Engineer: The target is an MmcQ/YjbR family DNA-binding protein: MDARAVQDLVLRLPGAEEHEGWAGQPAYKVRKKGFAYLSEDESTLFLKALREEQQAMIAENPEVYASWWESGRFGWLSIDLAGADDEEVAELITEAWRLNAPKYLIAQLEPE

The starting antibody Fv, numbered sequentially along each chain, is: VH: QVQLKQSDAELVKPGASVKISCKASGYTFDNYATHWVKQKPEQGLDWIGYISAKRGKTKYNEKFKDKVTLTADKSSSTASMHLNSLTSEDSAVYFCKRYENFLDYWGQGTTLTVSS VL: DILMTQSHKFMSTSVGDRVSITCKASQDVEPFLAWYQQKPGRSPKVLIYSAKKRNTGVPDRFTGSGSGTDFTLTISNVQSEDLTDYFCQQHEDFPHTFGVGTKLELK

Backbone model:
């Protein structure tokens, strides 16, 4: 997966907006809260995640997934986009958005 | 080793212009934005703006939009900050810095003194 | 702009003490919060990044804590070299903003 594919996936999510990260790289927010950030060279994706999901992904594939930050219930999952499975990343993007999205926006995405 | 080497201290007269440079080494200059920060004693630090050669983008803090112009030269791996119409309020130490993900690296600072 | 408030410009302490420096953001900036140490005539050095992570080579007596809008830098077992200036800074949104700094002084 590449940065354009990430953009396409994110911008289909209700209320998701593209912003500038700390170095002008793409960053994605919902309700003014960031849930996805590209690295400066756009090879890595940082996603908000529940700590349990973060740990599970790292355990399954530590060459692709790493812990970038942890706090309480949440952390930031680091994803090597070149090595990652596209469908898995798409699910993780949706879950990151869900952590920040209000209920009325979540309802606009299919309720399953 | 990531290094950001800034130009020497400047002493200038009010109304003049000055260029402060920041030469990068130990990394691919184009892949990282260069940020600029102003530090006055007692007033703390102000973020001035950034320039990204890779993205062809420049962003300015509104406070500095009419004071500062940022440029980058890929061939010399040098970012530069141009300050115009200098007044005593521009006397400060100016830093360049860049991020690597959530960490940053700072230049040594350039002292600008605007003497009336 | 996101306002970063450090409640004390100056704090007095003694070598061996424990001190906590606070920083409050006007909105949620987690995890995009850094703590810097700055000695006179030097550039800032990042001590803590991502609110809680210690930079390489930073002694473990420096601890970052907090979440959301409220953040703390704690220095346990203060050493004489720690008697200098400390800043918080957010990079969640532009413009990036800094706290005014806290100078740690010998009591």
């Amino acid at each position: 997966m590449d940065a354009r594919a990430v953009q396409d996936l994110v911008l289909r999510l209700p209320g998701a907006e593209e912003h500038e990260g700390w170095a002008g790289q793409p960053a994605y927010k919902v309700r003014k809260k960031g849930f996805a950030y590209l690295s400066e060279d756009e090879s890595t994706l940082f996603l908000k995640a529940l700590r349990e999901e973060q740990q599970a992904m790292i355990a399954e594939n530590p060459e692709v997934y790493a812990s970038w930050w942890e706090s309480g219930r949440f952390g930031w999952l680091s994803i090597d986009l070149a090595g990652a499975d596209d469908e898995e990343v798409a699910e993780l993007i949706t879950e990151a958005w869900r952590l920040n999205a209000p209920k009325y926006l979540i309802a606009q995405l299919e309720p399953e | 080793q990531v290094q950001l080497k800034q130009s020497d201290a400047e002493l200038v007269k009010p109304g003049a212009s000055v260029k402060i440079s920041c030469k990068a080494s130990g990394y691919t200059f184009d892949n990282y934005a260069t940020h600029w920060v102003k530090q006055k004693p007692e007033q703390g630090l102000d973020w001035i703006g950034y320039i990204s050669a890779k993205r062809g983008k420049t962003k300015y803090n509104e406070k500095f939009k009419d004071k500062v112009t940022l440029t980058a030269d890929k061939s010399s791996s040098t970012a530069s900050m141009h300050l115009n119409s200098l007044t005593s309020e521009d006397s400060a130490v100016y830093f360049c810095k860049r991020y690597e993900n959530f960490l940053d690296y700072w230049g040594q600072g350039t002292t600008l003194t605007v003497s009336s | 702009d996101i306002l970063m408030t450090q409640s004390h410009k100056f704090m007095s302490t003694s070598v061996g003490d424990r001190v906590s420096i606070t920083c409050k953001a006007s909105q949620d900036v987690e995890p995009f919060l850094a703590w810097y140490q700055q000695k006179p005539g030097r550039s800032p050095k990042v001590l803590i990044y991502s609110a809680k992570k210690r930079n390489t080579g930073v002694p473990d007596r420096f601890t970052g804590s907090g979440s959301g809008t409220d953040f703390t830098l704690t220095i346990s077992n203060v050493q004489s070299e720690d008697l200098t200036d400390y800043f918080c800074q957010q990079h969640e949104d532009f413009p990036h903003t800094f706290g005014v700094g806290t100078k740690l002084e010998l009591k």

Analyst: Every structure and binding outcome here is a computational prediction, not a measurement.

Engineer: What does H:K57Y/L:A51Y do? Heavy-chain H:K57 forms a salt bridge with target E20, and light-chain L:A51 grazes target W69.

Analyst: Predicted stability is unchanged, so the starting design remains the parent sequence. H:Y57 makes no lasting contact, and L:Y51 only brushes W69. The bridge seems dispensable, perhaps because H:Y50 and H:K59 also engage E20.

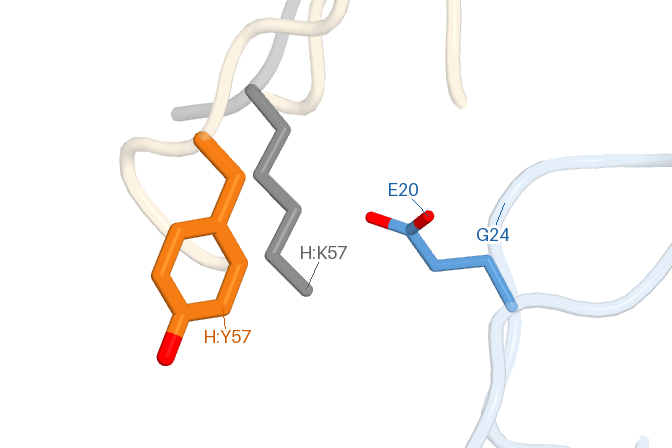
H:K57Y near target E20 and G24, with the old side chain gray, the new one orange and target residues blue. In every panel, a dashed line is a polar contact in that particular model; a bond that most other predictions lack is treated as absent in the text.

Engineer: Next is L:P31F/L:K52N. In CDR-L1, L:P31 rests against W69 and W76; in CDR-L2, L:K52 skims W69, E70 and S71.

Analyst: This pair is predicted to stabilize the complex and becomes the parent sequence. L:F31 reaches W68 as well as W69 and W76, and L:N52 hydrogen-bonds to W69, though L:E30 loses its W69 and S71 contacts. A phenyl ring plausibly suits this tryptophan cluster, but either mutation could be responsible.

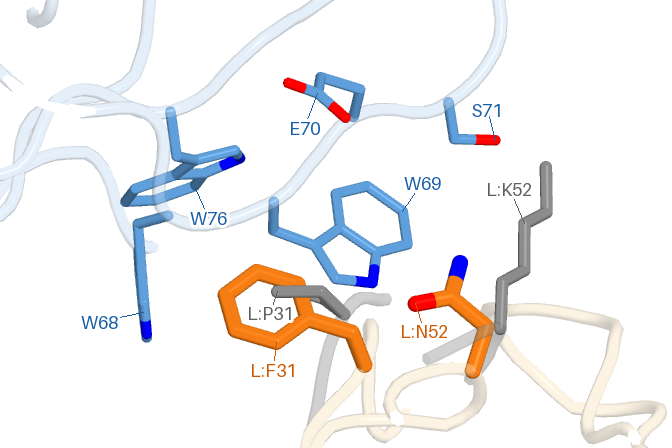
L:P31F/L:K52N beside target W68, W69, E70, S71 and W76.

Engineer: And H:Y99G/H:F102Y in CDR-H3? Both original rings lie against W22, and H:F102 also meets W68.

Analyst: The model shows no real difference, and the parent sequence stays. H:G99 barely reaches E40, and H:Y102 has no persistent contact. New packing of H:E100 on W22 and L:F32 on W68 may compensate.

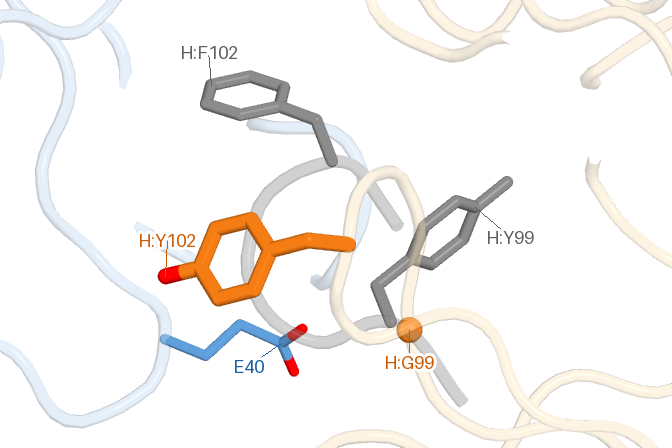
H:Y99G/H:F102Y near target E40, with the old binder overlaid on the new pose.

Engineer: What about L:D28T/L:D93E? L:D28 pairs with target K33, while L:D93 has no regular partner.

Analyst: Predicted stability holds level, so neither is kept. Neither new residue engages the target consistently, which suggests the K33 salt bridge contributes little.

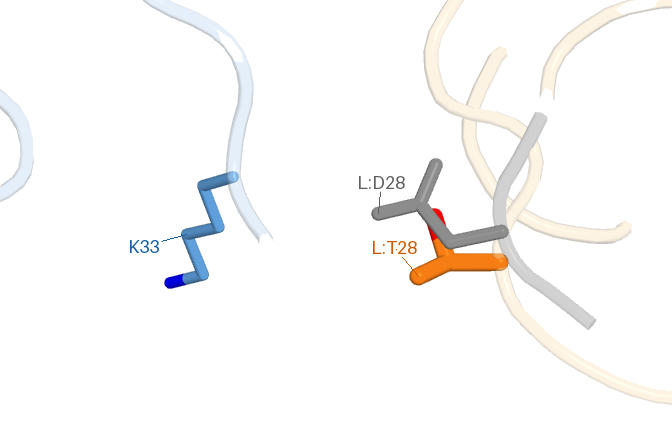
L:D28T beside target K33.

Engineer: How does H:K57Y/L:H91D fare? In this parent sequence H:K57 only grazes E20 and G24, and L:H91 sits against W22.

Analyst: It is predicted neither to stabilize nor to destabilize the complex, and is set aside. H:Y57 again finds no partner, while L:D91 still meets W22, so that contact apparently needs no ring.

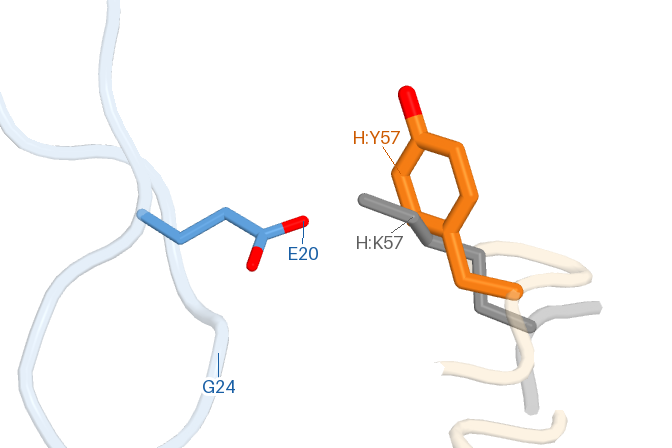
H:K57Y near target E20 and G24.

Engineer: Take H:Y50K/H:K54R in CDR-H2. H:Y50 hydrogen-bonds to E20 and covers A23; H:K54 lies along D41 and E42.

Analyst: The prediction is a destabilized complex, so both are dropped. H:K50 forms a salt bridge with E20 and H:R54 bonds to the E40 backbone, but their former packing disappears. Charge pairing may not repay that lost fit, though the two effects cannot be separated.

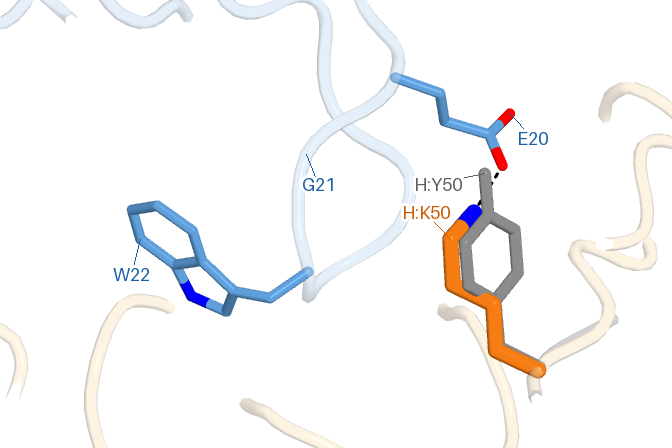
H:Y50K near target E20, G21 and W22, with the old binder overlaid on the new pose.

Engineer: What of H:Y32K/L:D28Q? H:Y32 leans on E40, and L:D28 has its bridge to K33.

Analyst: Modelled stability is about the same, leaving the parent sequence in place. H:K32 packs against E40 without forming a salt bridge. L:Q28 lets go of K33, again at no evident cost.

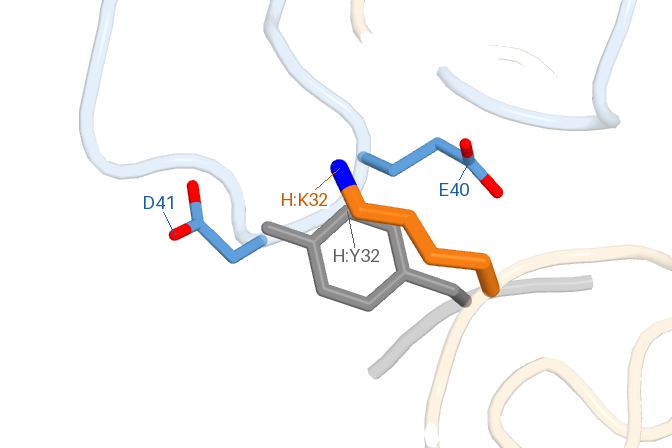
H:Y32K beside target E40 and D41.

Engineer: In CDR-L3, L:F94 spans E20, G21 and W22, and L:H96 touches W22. What happens with L:F94P/L:H96Y?

Analyst: These mutations are predicted to destabilize the complex and are not kept. L:P94 hardly reaches E20. L:Y96 stays against W22 and adds hydrogen bonds to the G21 and W22 backbone. Losing the phenylalanine's broad surface could outweigh those, or the tyrosine itself may fit poorly.

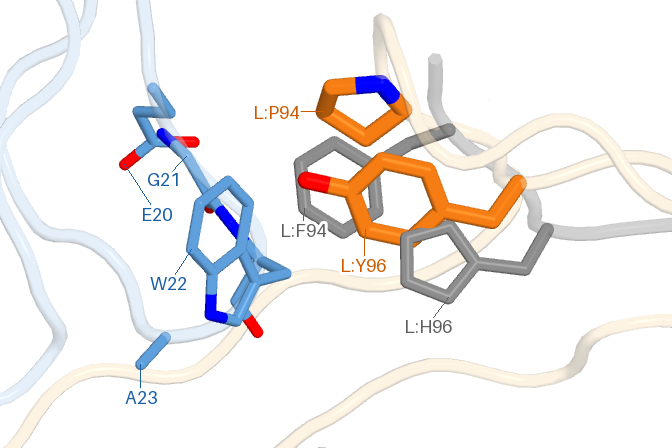
L:F94P/L:H96Y beside target E20, G21, W22 and A23.

Engineer: Then H:R55I/L:F32R. H:R55 lies over G24 and Q25, bonds to the E40 backbone and pairs with E42. L:F32 contacts W22 and Y37.

Analyst: That design is predicted to destabilize the complex severely and is discarded. H:I55 loses all of those contacts; L:R32 packs and hydrogen-bonds with Y37 but leaves W22. Isoleucine lacks arginine's reach and charge, and arginine is probably a poor substitute between aromatic rings. Either could dominate.

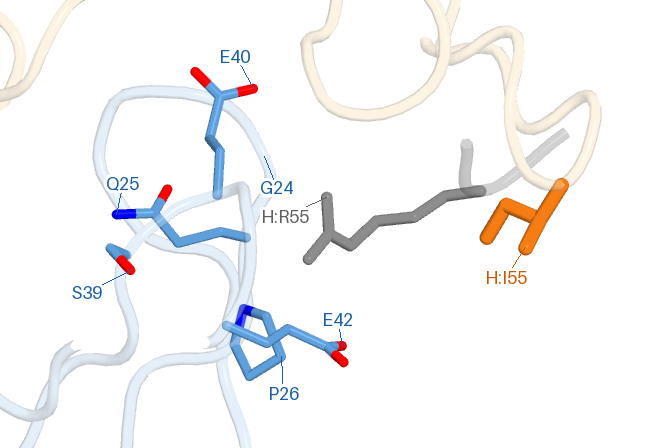
H:R55I near target G24, Q25, P26, S39, E40 and E42.

Engineer: How about H:F102L/L:H91L? H:F102 sits against W22 and W68, and L:H91 against W22.

Analyst: The leucines are predicted to stabilize the complex, making this the parent sequence. H:L102 keeps both tryptophan contacts, while L:L91 only brushes W22. L:F32 gains W68, and a backbone hydrogen bond to E40 shifts from H:A33 to H:N101. Leucine may let neighbours settle better, but the contacts give no clear explanation.

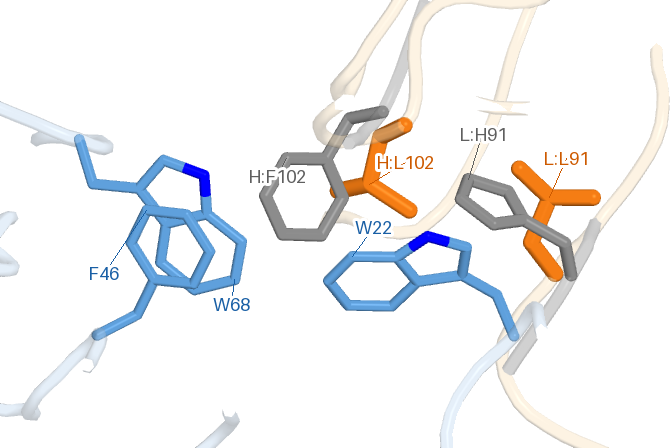
H:F102L/L:H91L near target W22, F46 and W68.

Engineer: And L:F31N/L:H96Y? L:F31 touches W68, W69 and W76, and L:H96 touches W22.

Analyst: Together they destabilize the modelled complex, so the parent sequence stands. L:N31 retains only W69. L:Y96 packs against W22 and bonds to its backbone, while L:F32 loses W22. Reduced aromatic packing is a likely cause, although L:H96Y appears in both this setback and an earlier one.

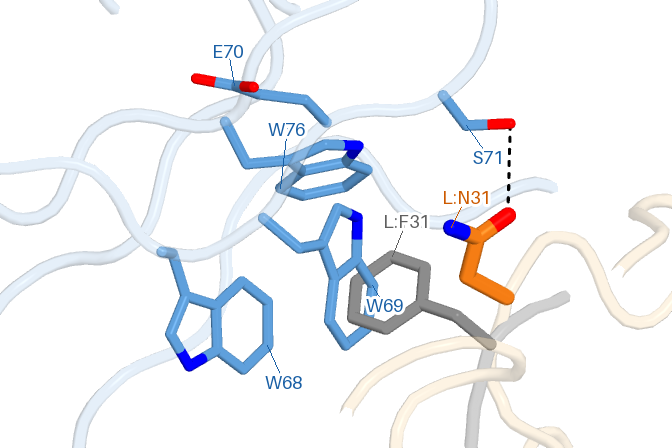
L:F31N near target W68, W69, E70, S71 and W76.

Engineer: What about L:F31Y/L:N52D? L:F31 has its three tryptophans, and L:N52 its hydrogen bond to W69.

Analyst: Destabilization is predicted, and neither carries forward. L:Y31 keeps W69 and hydrogen-bonds to S71, giving up W68 and W76. L:D52 loses its bond. The hydroxyl may draw the ring away from the cluster, and aspartate lacks asparagine's hydrogen-bond donor.

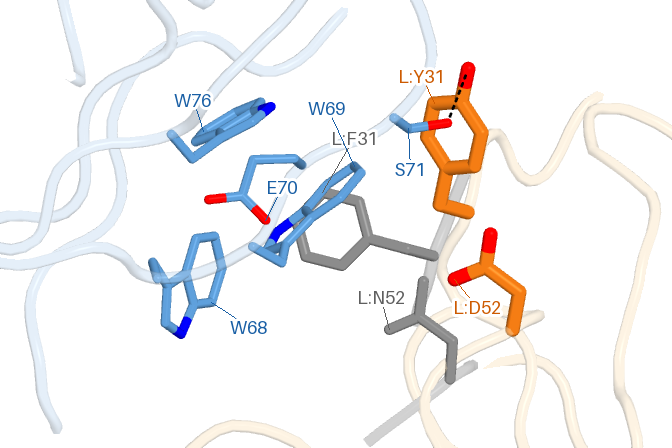
L:F31Y/L:N52D near target W68, W69, E70, S71 and W76.

Engineer: And L:E30R/L:F31Y? L:E30 only skims K33, G34, Y37 and W76, next to L:F31 on the tryptophans.

Analyst: This too is predicted to destabilize the complex and is dropped. L:R30 hydrogen-bonds to Y37, and L:Y31 again trades W68 and W76 for S71. The repeat points toward the tyrosine, though it never appears alone.

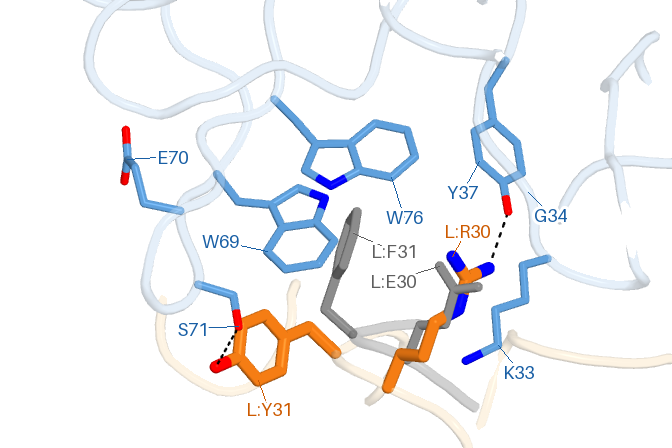
L:E30R/L:F31Y near target K33, G34, Y37, W69, E70, S71 and W76.

Engineer: Consider H:G56D/L:K53T. H:G56 has no steady partner; L:K53 bonds to the W68 backbone and lies against W69.

Analyst: Predicted stability hardly moves, so the parent sequence remains. H:D56 finds no partner either, and L:T53 just grazes W69. The lysine's contacts appear expendable.

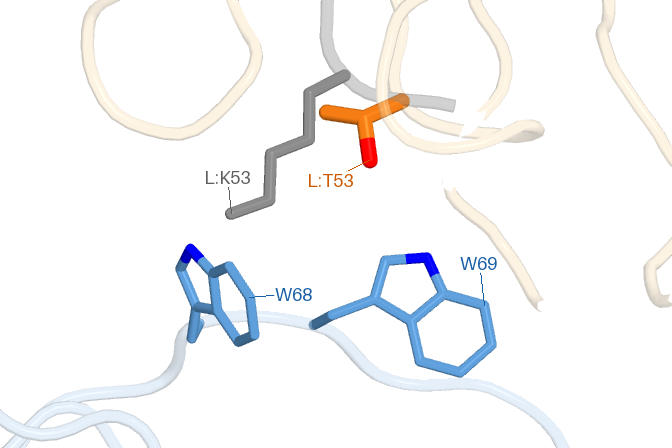
L:K53T near target W68 and W69.

Engineer: What does H:N31A/H:L102F do? H:N31 rests on D41, and H:L102 on W22 and W68.

Analyst: The complex is predicted to be destabilized, so both are rejected. H:A31 loses D41 and barely meets E40. H:F102 touches the same tryptophans, but the E40 backbone bond returns from H:N101 to H:A33. This fits a preference for leucine at H:102, though the alanine could equally be the cause.

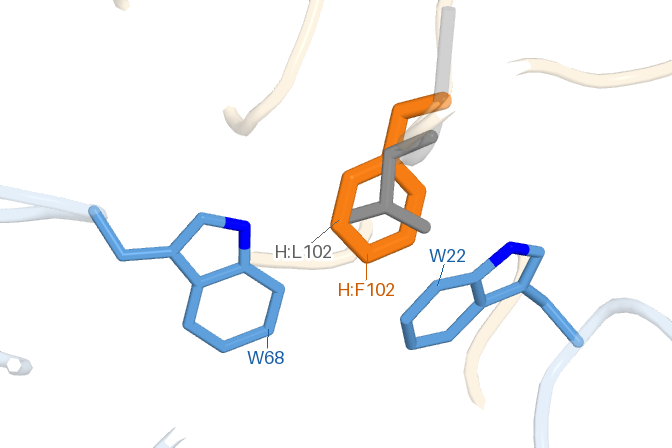
H:L102F beside target W22 and W68.

Engineer: And L:K53I/L:L91F? L:K53 contacts W68 and W69, while L:L91 lightly touches W22.

Analyst: No appreciable change is predicted, and neither is kept. L:I53 packs against W69 without the W68 bond, and L:F91 meets W22 more fully. Both positions seem tolerant.

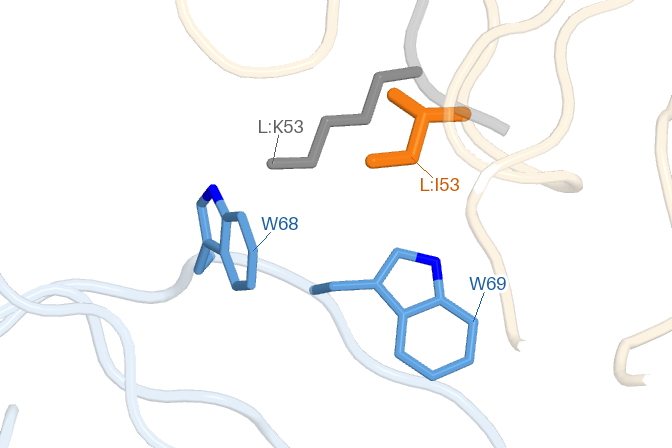
L:K53I beside target W68 and W69.

Engineer: Which design comes out best overall?

Analyst: The one carrying H:F102L/L:P31F/L:K52N/L:H91L. It is predicted to stabilize the complex greatly relative to the start, with a confidently modelled interface. Its sequence is: VH: QVQLKQSDAELVKPGASVKISCKASGYTFDNYATHWVKQKPEQGLDWIGYISAKRGKTKYNEKFKDKVTLTADKSSSTASMHLNSLTSEDSAVYFCKRYENLLDYWGQGTTLTVSS VL: DILMTQSHKFMSTSVGDRVSITCKASQDVEFFLAWYQQKPGRSPKVLIYSANKRNTGVPDRFTGSGSGTDFTLTISNVQSEDLTDYFCQQLEDFPHTFGVGTKLELK

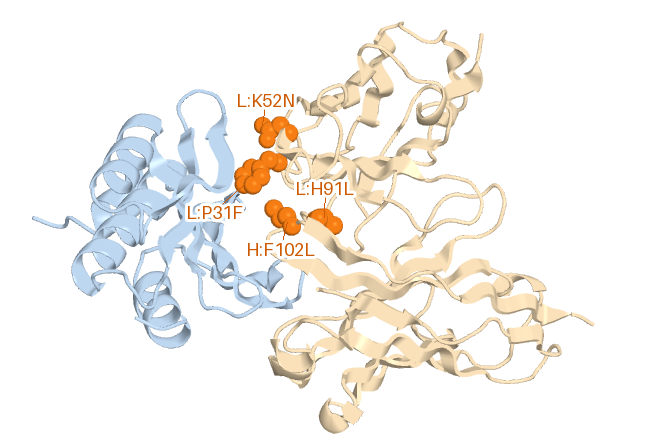
The whole final complex, with the target pale blue, the binder pale orange and side chains that differ from the start as orange spheres.

Engineer: So what does this target want from a binder?

Analyst: The predictions favor hydrophobic packing on its tryptophans, with the caveat that every mutation came paired. That means phenylalanine at L:31 across W68, W69 and W76, with asparagine at L:52 bonding to W69. Around W22, they favor leucine at H:102, phenylalanines at L:32 and L:94, and histidine at L:96.

On the acidic side, they favor tyrosine at H:50 for E20 and arginine at H:55 for E40 and E42. H:57, L:28, L:53 and L:91 appear flexible.

They disfavor polar replacements at L:31, even tyrosine, and designs that remove H:R55 or trade the rings at H:50, L:32 or L:94 for new hydrogen bonds or salt bridges.